# Reading a nanobody interface on the bacterial ribonuclease VapC

The target is VapC, a bacterial ribonuclease best known as the toxin half of a toxin–antitoxin pair. The binder is a nanobody, a single antibody domain that meets its target mainly through three loops: CDR1, CDR2 and CDR3. Structures and effects alike are computed from modelled interfaces, not measured, so whether any of these designs really binds is unknown.

Target sequence: MSEILVDTCVWIDFFAGRPLPRLEEALQEGRVRLSPVVAAELLSGARTGAEQKKLRAFLLELETPEFGIGHWFEVGALRQKLMKRGLQVSTPDAHVAQAALDGGGSLYSFDKIFQKMAAWIPLKIIV

Starting nanobody: QVQLQESGGGLVQAGGSLRLSCAASGYTVDDMYVGWYRQAPGKEREFVAAISWLGGTYYADSVKGRFTISRDNAKNTVYLQMNSLKPEDTAVYYCAARLLPNVGTYYWGQGTQVTVSS

Backbone model:
Amino acid sequence: MSEILVDTCVWIDFFAGRPLPRLEEALQEGRVRLSPVVAAELLSGARTGAEQKKLRAFLLELETPEFGIGHWFEVGALRQKLMKRGLQVSTPDAHVAQAALDGGGSLYSFDKIFQKMAAWIPLKIIV
Amino acid sequence: QVQLQESGGGLVQAGGSLRLSCAASGYTVDDMYVGWYRQAPGKEREFVAAISWLGGTYYADSVKGRFTISRDNAKNTVYLQMNSLKPEDTAVYYCAARLLPNVGTYYWGQGTQVTVSS
């Protein structure tokens, strides 16, 4: 099973009504993985309690991998590696990249930073 | 069981307006993603507009500024207001819905013909 980690920007477009057939297929096939950081970012964008409740219900149906302290050590190491290559990567973006790598390397994101990271790490970017 | 009934199609001259309706039964439109799609003869079905269960709206570039999607929860109906119609808008228009949490399952209406004459 080819797991896909889905970044916040993709979810935002999906919830705004944009048709995203590749996301829909992955959802139907149970291949989508949700980061806790992405979940937090999405919930902070909800404008009303009713929106937040609907969003929680949806996100709770998704598989969320577990991340212990070892993952966050790897995130720090990844940021350091990329900074040495001249890439300034935020901790959330490094976490998203590392989480995708841990799940087979597939990441769905519109953010160009991940394509830059893919020059140095085996990240497969879905756009 | 969710059912969708389109209405409001017809023949109109270029520059005119039509309003399509997608009446839903079996589930509240407030909890649906509802999209409009269209298919002209010999062409692939294409996306037109959608309204999400969170109220966000999204439009294909070809209709942006001319078409408006809206939702009336009291009537359990989604509308597509089509203004400044062009002959290129001629197609069968379908509404389609997805429910939470079944985002991959589409429910389709039967389609309604829109014909725009020059």

Numbering simply runs along each chain as shown. In the starting model, the nanobody sits on a patch made of the target's helices and the loop at Gly17, Arg18 and Pro19. From CDR1, the binder's Asp30 and Asp31 form salt bridges with the target's Lys54, while Tyr33 reaches Gly17. In CDR2, Trp53 and Leu54 lie against the target's Phe15 and Lys54, and Tyr58 covers the 17–19 loop. In CDR3, Arg98 and Tyr106 engage the target's Glu24, while Leu100 and Val103 rest on its Phe58.

Each variant below alters the best design so far, called the current lead.

## 1. Tyrosine 33 to phenylalanine, tyrosine 58 to proline

In the starting design, Tyr33 in CDR1 packs against the target's Gly17 and its side chain hydrogen-bonds to that residue's backbone. Tyr58 in CDR2 covers Gly17, Arg18 and Pro19.

As a result of these two changes, predicted affinity decreases sharply, and the starting design remains the lead. The model can't place this variant reliably, so its new contacts are unreadable. One likely factor is that phenylalanine lacks the hydroxyl tyrosine uses for hydrogen bonding, though the two changes can't be separated.

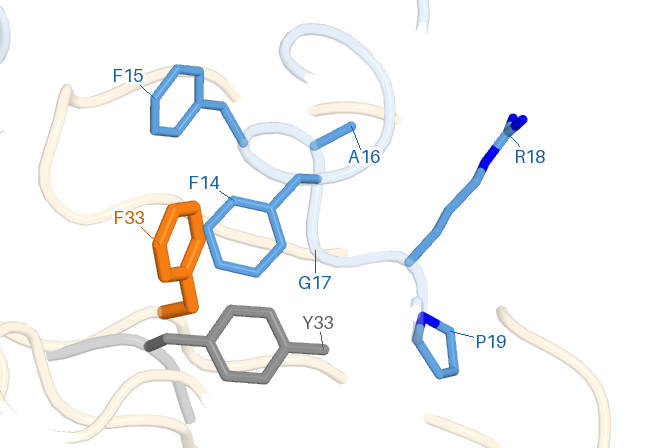
Tyrosine 33 to phenylalanine, with the old side chain in gray, the new one in orange, and the target's Phe14, Phe15, Ala16, Gly17, Arg18 and Pro19 in blue. In every panel, a dashed line is a polar contact in that particular model; the text follows the consensus of the predictions, so the two can differ.

## 2. Serine 52 to glutamate, tryptophan 53 to glutamate

Both positions are in CDR2. The Ser52 side chain hydrogen-bonds to the backbone of the target's Phe15. Trp53 packs on Phe15 and Lys54, and its own backbone hydrogen-bonds to Lys54.

Basically, the two glutamates push predicted binding downward, and by a wide margin. The lead is unchanged. No dependable placement emerges for either new residue. Glutamate's negative charge could in principle suit Lys54, but it is probably a poor substitute for a large aromatic ring against Phe15.

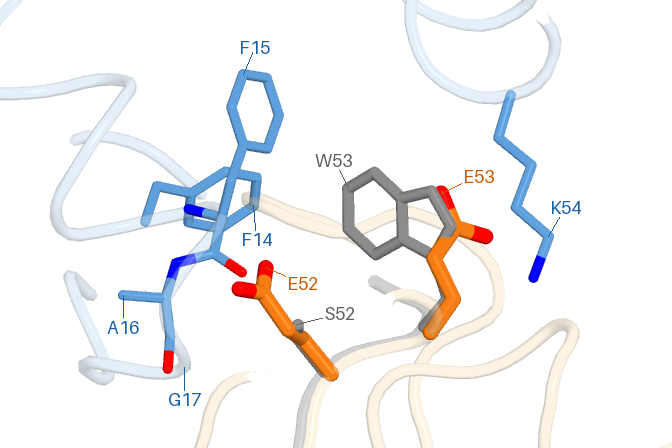
Serine 52 and tryptophan 53 to glutamate, laid onto the earlier design's pose, beside the target's Phe14, Phe15, Ala16, Gly17 and Lys54.

## 3. Glycine 56 to aspartate, tyrosine 58 to arginine

Gly56 in CDR2 only grazes the target's Ala16. Nearby Tyr58 packs across Gly17, Arg18 and Pro19.

Our model estimates that this pair of changes greatly diminishes binding, so the lead stays put. Again the pose is too uncertain to read. A plausible problem is charge: Arg58 would replace a neutral aromatic residue with a positive one near the target's own Arg18.

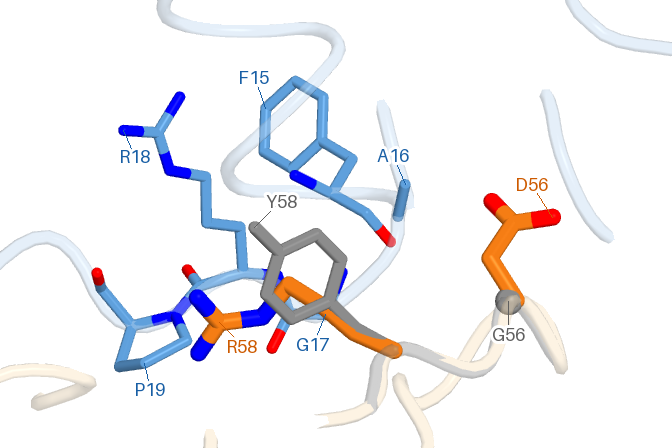
Tyrosine 58 to arginine and glycine 56 to aspartate, laid onto the earlier design's pose, near the target's Phe15, Ala16, Gly17, Arg18 and Pro19.

## 4. Tyrosine 33 to asparagine, serine 52 to threonine, tryptophan 53 to phenylalanine, valine 103 to glycine

Tyr33, Ser52 and Trp53 make the contacts with Gly17, Phe15 and Lys54 described above. Val103 in CDR3 packs on the target's Leu27 and Phe58.

Following these four changes, this binder is predicted to bind the target more strongly, and it becomes the current lead. Thr52 keeps the hydrogen bond to Phe15's backbone and also packs on that residue. Phe53 keeps its predecessor's contacts and adds Phe58. Asn33 and Gly103 touch the target only lightly, and Asp31 loses its salt bridge with Lys54. The extra nonpolar contact around Phe15 and Phe58 may explain the gain, but no single change can claim it.

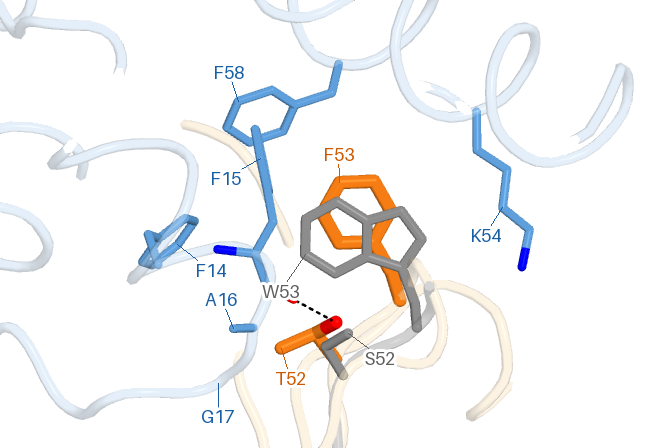
Tryptophan 53 to phenylalanine and serine 52 to threonine, beside the target's Phe14, Phe15, Ala16, Gly17, Lys54 and Phe58.

## 5. Tyrosine 58 to asparagine, threonine 105 to lysine

In the lead, Tyr58 still covers the target's Gly17, Arg18 and Pro19. Thr105, in CDR3, has no steady contact with the target.

It is this pair of changes whose consequences are reported here: predicted binding worsens, and the lead is kept. Asn58 holds on to Gly17 and Arg18 but loses Pro19, while Lys105 finds no steady partner. Elsewhere, Leu54 loses the target's Leu55, and the backbone of Gly104 loses its hydrogen bond to Gln28. Asparagine is smaller than tyrosine and not aromatic, which probably costs coverage of the loop.

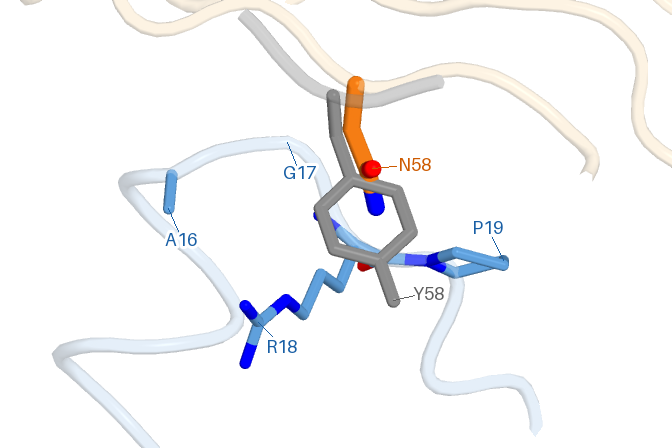
Tyrosine 58 to asparagine, near the target's Ala16, Gly17, Arg18 and Pro19.

## 6. Glycine 56 to asparagine, tyrosine 58 to asparagine

Gly56 lightly touches the target's Phe15 and Ala16, and Tyr58 again packs on the 17–19 loop.

When introduced into this binder, the two asparagines impair predicted binding to the target. The lead does not change. Asn56 does gain something: hydrogen bonds to Phe15's backbone and to the target's Arg47, plus packing on Ala16. But Asn58 now reaches only Gly17, and the backbone hydrogen bonds from Thr57 to Ala16 and from Gly104 to Gln28 disappear. The new polar contacts apparently don't repay those losses.

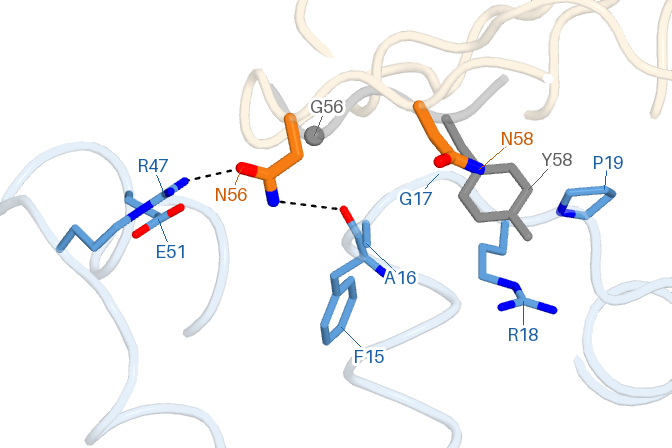
Tyrosine 58 and glycine 56 to asparagine, with the target's Phe15, Ala16, Gly17, Arg18, Pro19, Arg47 and Glu51.

## 7. Aspartate 30 to glutamine, proline 101 to tryptophan

Asp30 in CDR1 forms a salt bridge with the target's Lys54 and a backbone hydrogen bond to it. Pro101 in CDR3 packs on Phe58, Glu61 and Leu62.

As a result of the two changes, predicted affinity falls steeply, leaving the lead in place. The modelled placement can't be trusted, so new contacts remain unknown. Glutamine is neutral and cannot form the salt bridge with Lys54, a likely part of the loss. The much larger tryptophan may contribute too.

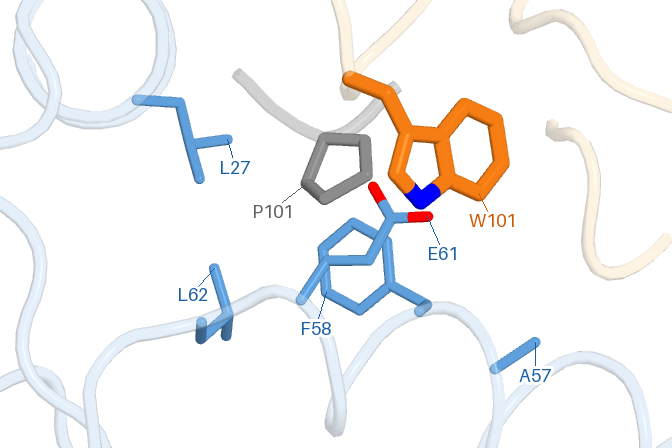
Proline 101 to tryptophan, laid onto the earlier design's pose, near the target's Leu27, Ala57, Phe58, Glu61 and Leu62.

## 8. Arginine 98 to leucine, tyrosine 106 to leucine

Both CDR3 residues engage the target's Glu24. Arg98 packs on it and hydrogen-bonds to its backbone; Tyr106 packs on it and hydrogen-bonds to it as well.

Basically, this double change pushes predicted binding upward, and the variant becomes the current lead. Leu98 now packs on the target's Phe14, a natural match between nonpolar side chains. Leu106 merely grazes Gln28, while the backbone of Gly103 gains a hydrogen bond to Gln28's backbone. The contacts don't fully explain why this outweighs the lost polar interactions with Glu24.

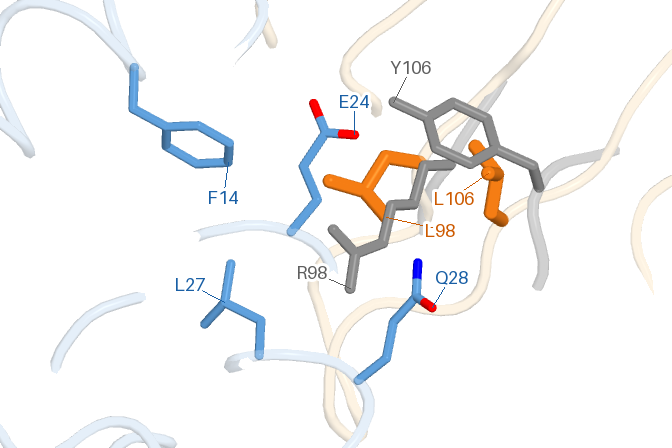
Arginine 98 and tyrosine 106 to leucine, beside the target's Phe14, Glu24, Leu27 and Gln28.

## 9. Phenylalanine 53 to tyrosine, threonine 57 to valine, tyrosine 58 to phenylalanine, asparagine 102 to isoleucine

Phe53 packs on the target's Phe15, Lys54 and Phe58. Thr57 pairs backbone to backbone with Ala16, Tyr58 covers the 17–19 loop, and Asn102 lightly touches Glu61.

Our model estimates that the four changes together strongly diminish binding, so the lead survives. With no reliable pose, the cause can't be traced. Tyr53 would add a polar hydroxyl to a largely nonpolar contact, while Phe58 would remove one, but either effect is only a possibility.

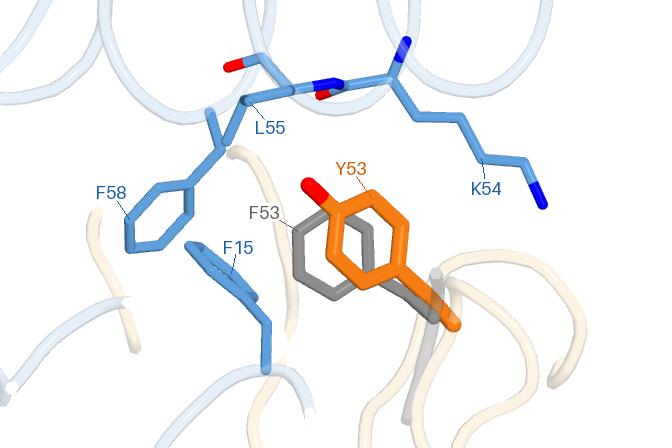
Phenylalanine 53 to tyrosine, near the target's Phe15, Lys54, Leu55 and Phe58.

## 10. Tyrosine 58 to asparagine, proline 101 to glycine

Tyr58 is still packed on Gly17, Arg18 and Pro19, and Pro101 rests on the target's Glu61.

Following these changes, this binder is predicted to bind the target more weakly, and the lead holds its place. Asn58 keeps Gly17 and Arg18 but again loses Pro19; Gly101 only brushes Glu61. Both replacements are smaller than the originals, and the reduced contact fits the weaker prediction.

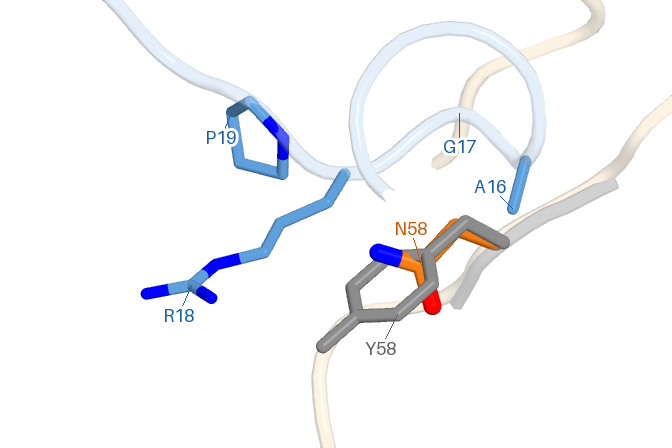
Tyrosine 58 to asparagine, with the target's Ala16, Gly17, Arg18 and Pro19.

## 11. Threonine 52 to glutamine, phenylalanine 53 to arginine

Thr52 packs on the target's Phe15 and hydrogen-bonds to its backbone. Phe53 packs on Phe15, Lys54 and Phe58, with a backbone hydrogen bond to Lys54.

It is this CDR2 pair whose consequences are reported here: predicted binding worsens considerably, and the lead is retained. No trustworthy pose is available. Arg53 would bring a positive charge close to the target's positively charged Lys54, so repulsion is a reasonable suspect.

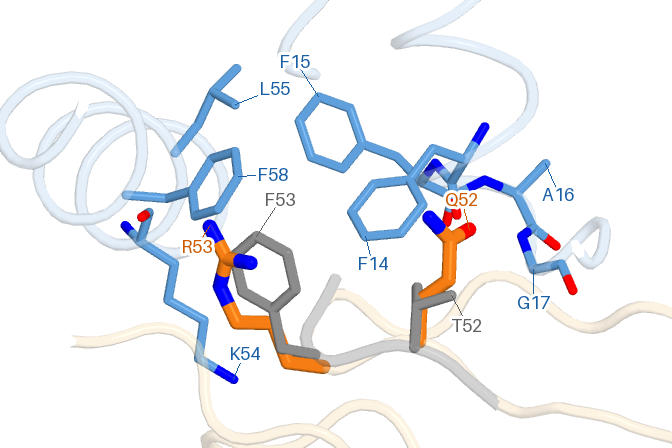
Threonine 52 to glutamine and phenylalanine 53 to arginine, laid onto the earlier design's pose, beside the target's Phe14, Phe15, Ala16, Gly17, Lys54, Leu55 and Phe58.

## 12. Phenylalanine 53 to leucine, leucine 98 to proline, glycine 103 to serine, glycine 104 to isoleucine

Phe53 has the contacts just described. In CDR3, Leu98 packs on the target's Phe14, and the backbones of Gly103 and Gly104 both hydrogen-bond to Gln28.

When introduced into this binder, the four changes severely impair predicted binding to the target, and the lead stands. Leu53 retains Phe15 and the backbone hydrogen bond to Lys54, but no longer packs on Lys54 or Phe58. Pro98 has no steady contact, and both backbone hydrogen bonds to Gln28 vanish. Leucine's smaller, non-aromatic side chain probably accounts for some of the lost packing.

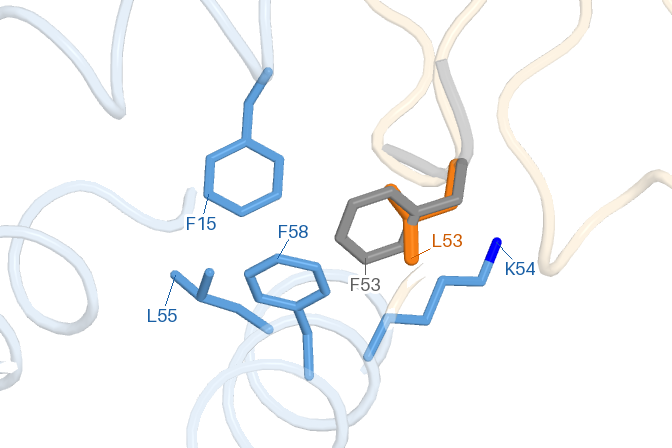
Phenylalanine 53 to leucine, near the target's Phe15, Lys54, Leu55 and Phe58.

## 13. Glycine 104 to threonine, threonine 105 to lysine

Gly104 contributes a backbone hydrogen bond to the target's Gln28. Its neighbor Thr105 has no steady contact.

As a result of this pair, predicted affinity increases, and the variant is the new current lead. Thr104 packs on Leu27 and Gln28, Lys105 lightly touches Gln28, and Leu98 now packs there too. The backbone hydrogen bonds from positions 103 and 104 are gone. Threonine offers a side chain where glycine has none, so the added packing may compensate.

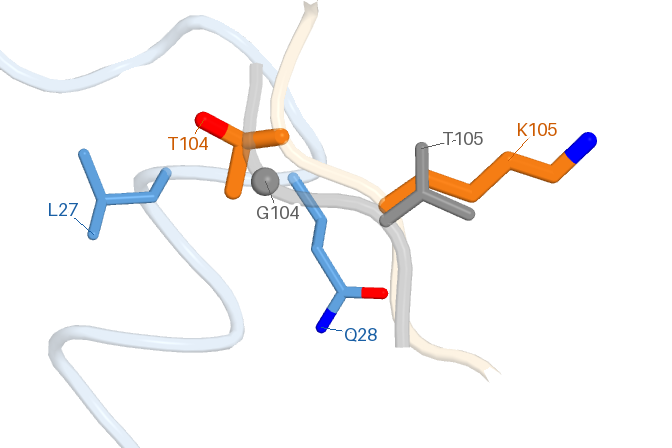
Glycine 104 to threonine and threonine 105 to lysine, beside the target's Leu27 and Gln28.

## 14. Phenylalanine 53 to valine, threonine 104 to isoleucine

Phe53 spans the target's Phe15, Lys54 and Phe58, while Thr104 packs on Leu27 and Gln28.

Basically, the two changes push predicted binding far downward, and the lead is untouched. The pose is not dependable enough to show what replaces the old contacts. Valine is much smaller than phenylalanine and has no ring, so it would likely cover less of this surface; isoleucine's share is unclear.

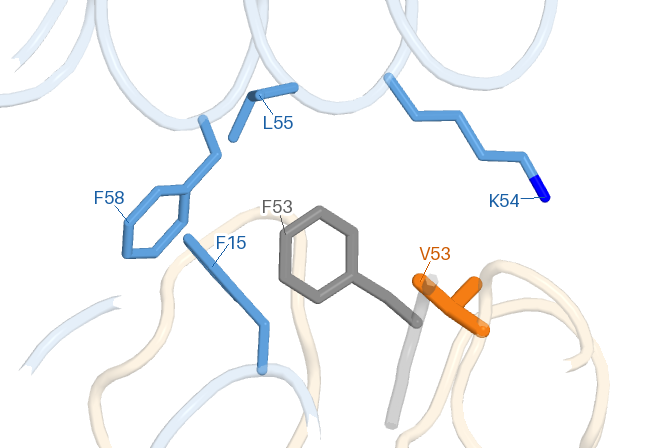
Phenylalanine 53 to valine, with the target's Phe15, Lys54, Leu55 and Phe58.

## 15. Threonine 28 to serine, proline 101 to glycine

Thr28 in CDR1 has no steady contact with the target. Pro101 in CDR3 packs on Phe58 and Glu61.

Our model estimates that this pair boosts binding, making the variant the current lead. Ser28 remains without a steady contact, and Gly101 only skims Phe58 and Glu61. Next door, however, Asn102 gains a backbone hydrogen bond to Glu61, while Leu98 loses its packing on Gln28. Small, flexible glycine may make that new hydrogen bond easier to form.

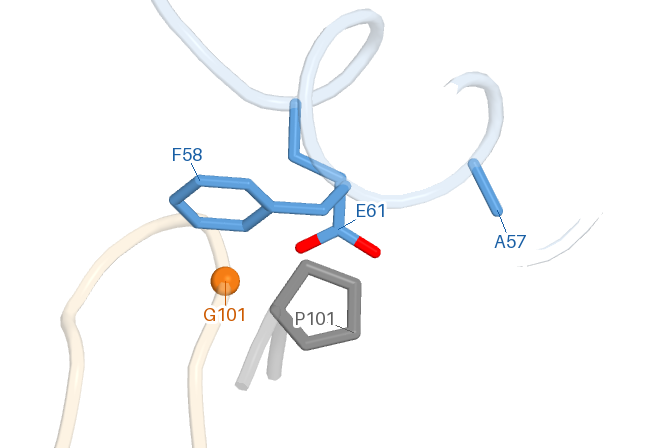
Proline 101 to glycine, near the target's Ala57, Phe58 and Glu61.

## 16. Asparagine 33 to isoleucine, asparagine 102 to phenylalanine

Asn33 lightly touches the target's Phe14. Asn102 holds the backbone hydrogen bond to Glu61.

Following these changes, this binder is predicted to bind the target much more weakly, and the lead is not replaced. Ile33 does pack on Phe14, but Phe102 has no steady contact. Leu54 also loses Lys54, Leu98 loses Glu24, and Leu100 loses Phe14. The one new nonpolar contact seems too little to offset the wider losses.

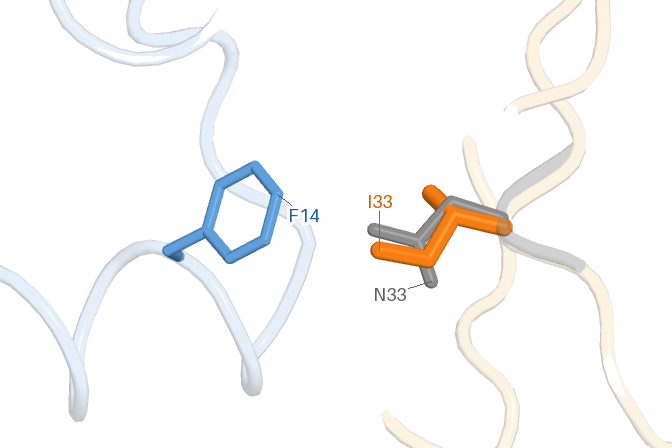
Asparagine 33 to isoleucine, beside the target's Phe14.

## 17. Asparagine 33 to serine, leucine 54 to tyrosine

Asn33 has its light touch on Phe14, and Leu54 in CDR2 packs on the target's Phe15, Glu51 and Lys54.

It is this pair whose consequences are reported here: predicted binding worsens markedly, so the lead carries on. The new arrangement can't be modelled with confidence. Tyrosine is bulkier than leucine and may not fit the same space, but the serine change could matter as well.

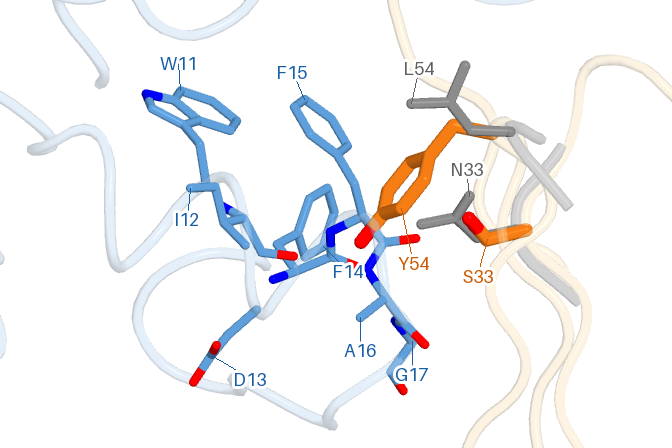
Leucine 54 to tyrosine and asparagine 33 to serine, laid onto the earlier design's pose, near the target's Trp11, Ile12, Asp13, Phe14, Phe15, Ala16 and Gly17.

## 18. Aspartate 30 to leucine, threonine 52 to leucine

Asp30 forms its salt bridge and backbone hydrogen bond with the target's Lys54. Thr52 packs on Phe15 and hydrogen-bonds to its backbone.

When introduced into this binder, the two leucines badly impair predicted binding to the target, and the lead remains as it was. No pose is reliable enough to interpret. Leucine's side chain can form neither a salt bridge nor a hydrogen bond, so both polar links would be lost.

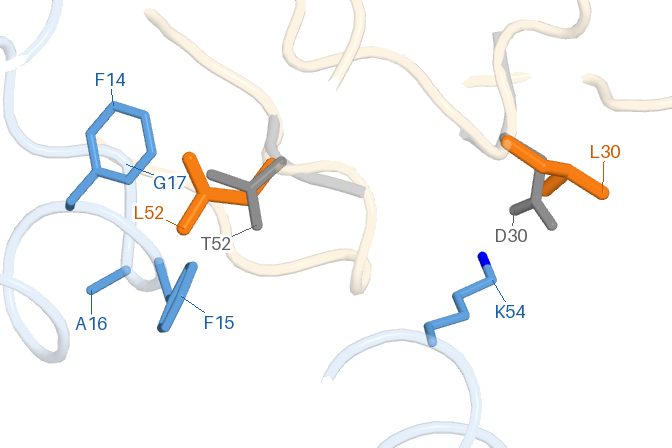
Threonine 52 and aspartate 30 to leucine, laid onto the earlier design's pose, with the target's Phe14, Phe15, Ala16, Gly17 and Lys54.

## The final design

The best design overall is the variant with serine 28 and glycine 101, built on the earlier gains. It is predicted to bind far more strongly than the starting nanobody, and its modelled interface is confident.

Final nanobody: QVQLQESGGGLVQAGGSLRLSCAASGYSVDDMNVGWYRQAPGKEREFVAAITFLGGTYYADSVKGRFTISRDNAKNTVYLQMNSLKPEDTAVYYCAALLLGNGTKLYWGQGTQVTVSS

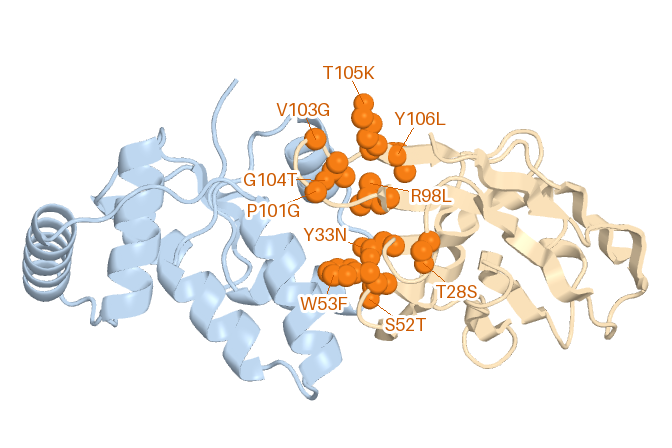
The whole final complex, with the target in pale blue, the binder in pale orange, and side chains that differ from the start shown as orange spheres.

## What this target wants from a binder

The predictions favor a CDR2 built around the target's Phe15. Position 52 suits a small side chain with a hydroxyl: serine and threonine both hydrogen-bond to Phe15's backbone, while variants with glutamate, glutamine or leucine all fare far worse. Position 53 favors phenylalanine, which spans Phe15, Lys54 and Phe58. Charged or smaller replacements, and even tyrosine, appear only in losing variants, always alongside other changes. Leucine 54 is best left alone on current evidence, though its one replacement was not tested by itself.

Tyrosine 58 looks valuable for covering Gly17, Arg18 and Pro19. Every variant that replaces it is predicted to be weaker. Asparagine is the clearest case, since it loses Pro19 each time.

In CDR1, aspartate 30 gives Lys54 an opposite charge, and both variants with a neutral residue there do far worse. Asparagine 33 is acceptable despite its light contact; isoleucine and serine come with losses, but never alone.

In CDR3, leucine 98 suits Phe14, and threonine 104 suits Leu27 and Gln28. Isoleucine at 104 appears only in losing variants. Glycine 101 appears in both a weaker and a stronger variant, so its value depends on its companions. Asparagine 102 is worth keeping for its backbone link to Glu61.

What to avoid, then, is positive charge near Lys54 or Arg18, loss of the aromatic residues at 53 and 58, and loss of the negative charge at 30. Because every variant combines changes, these remain well-supported guesses rather than isolated effects.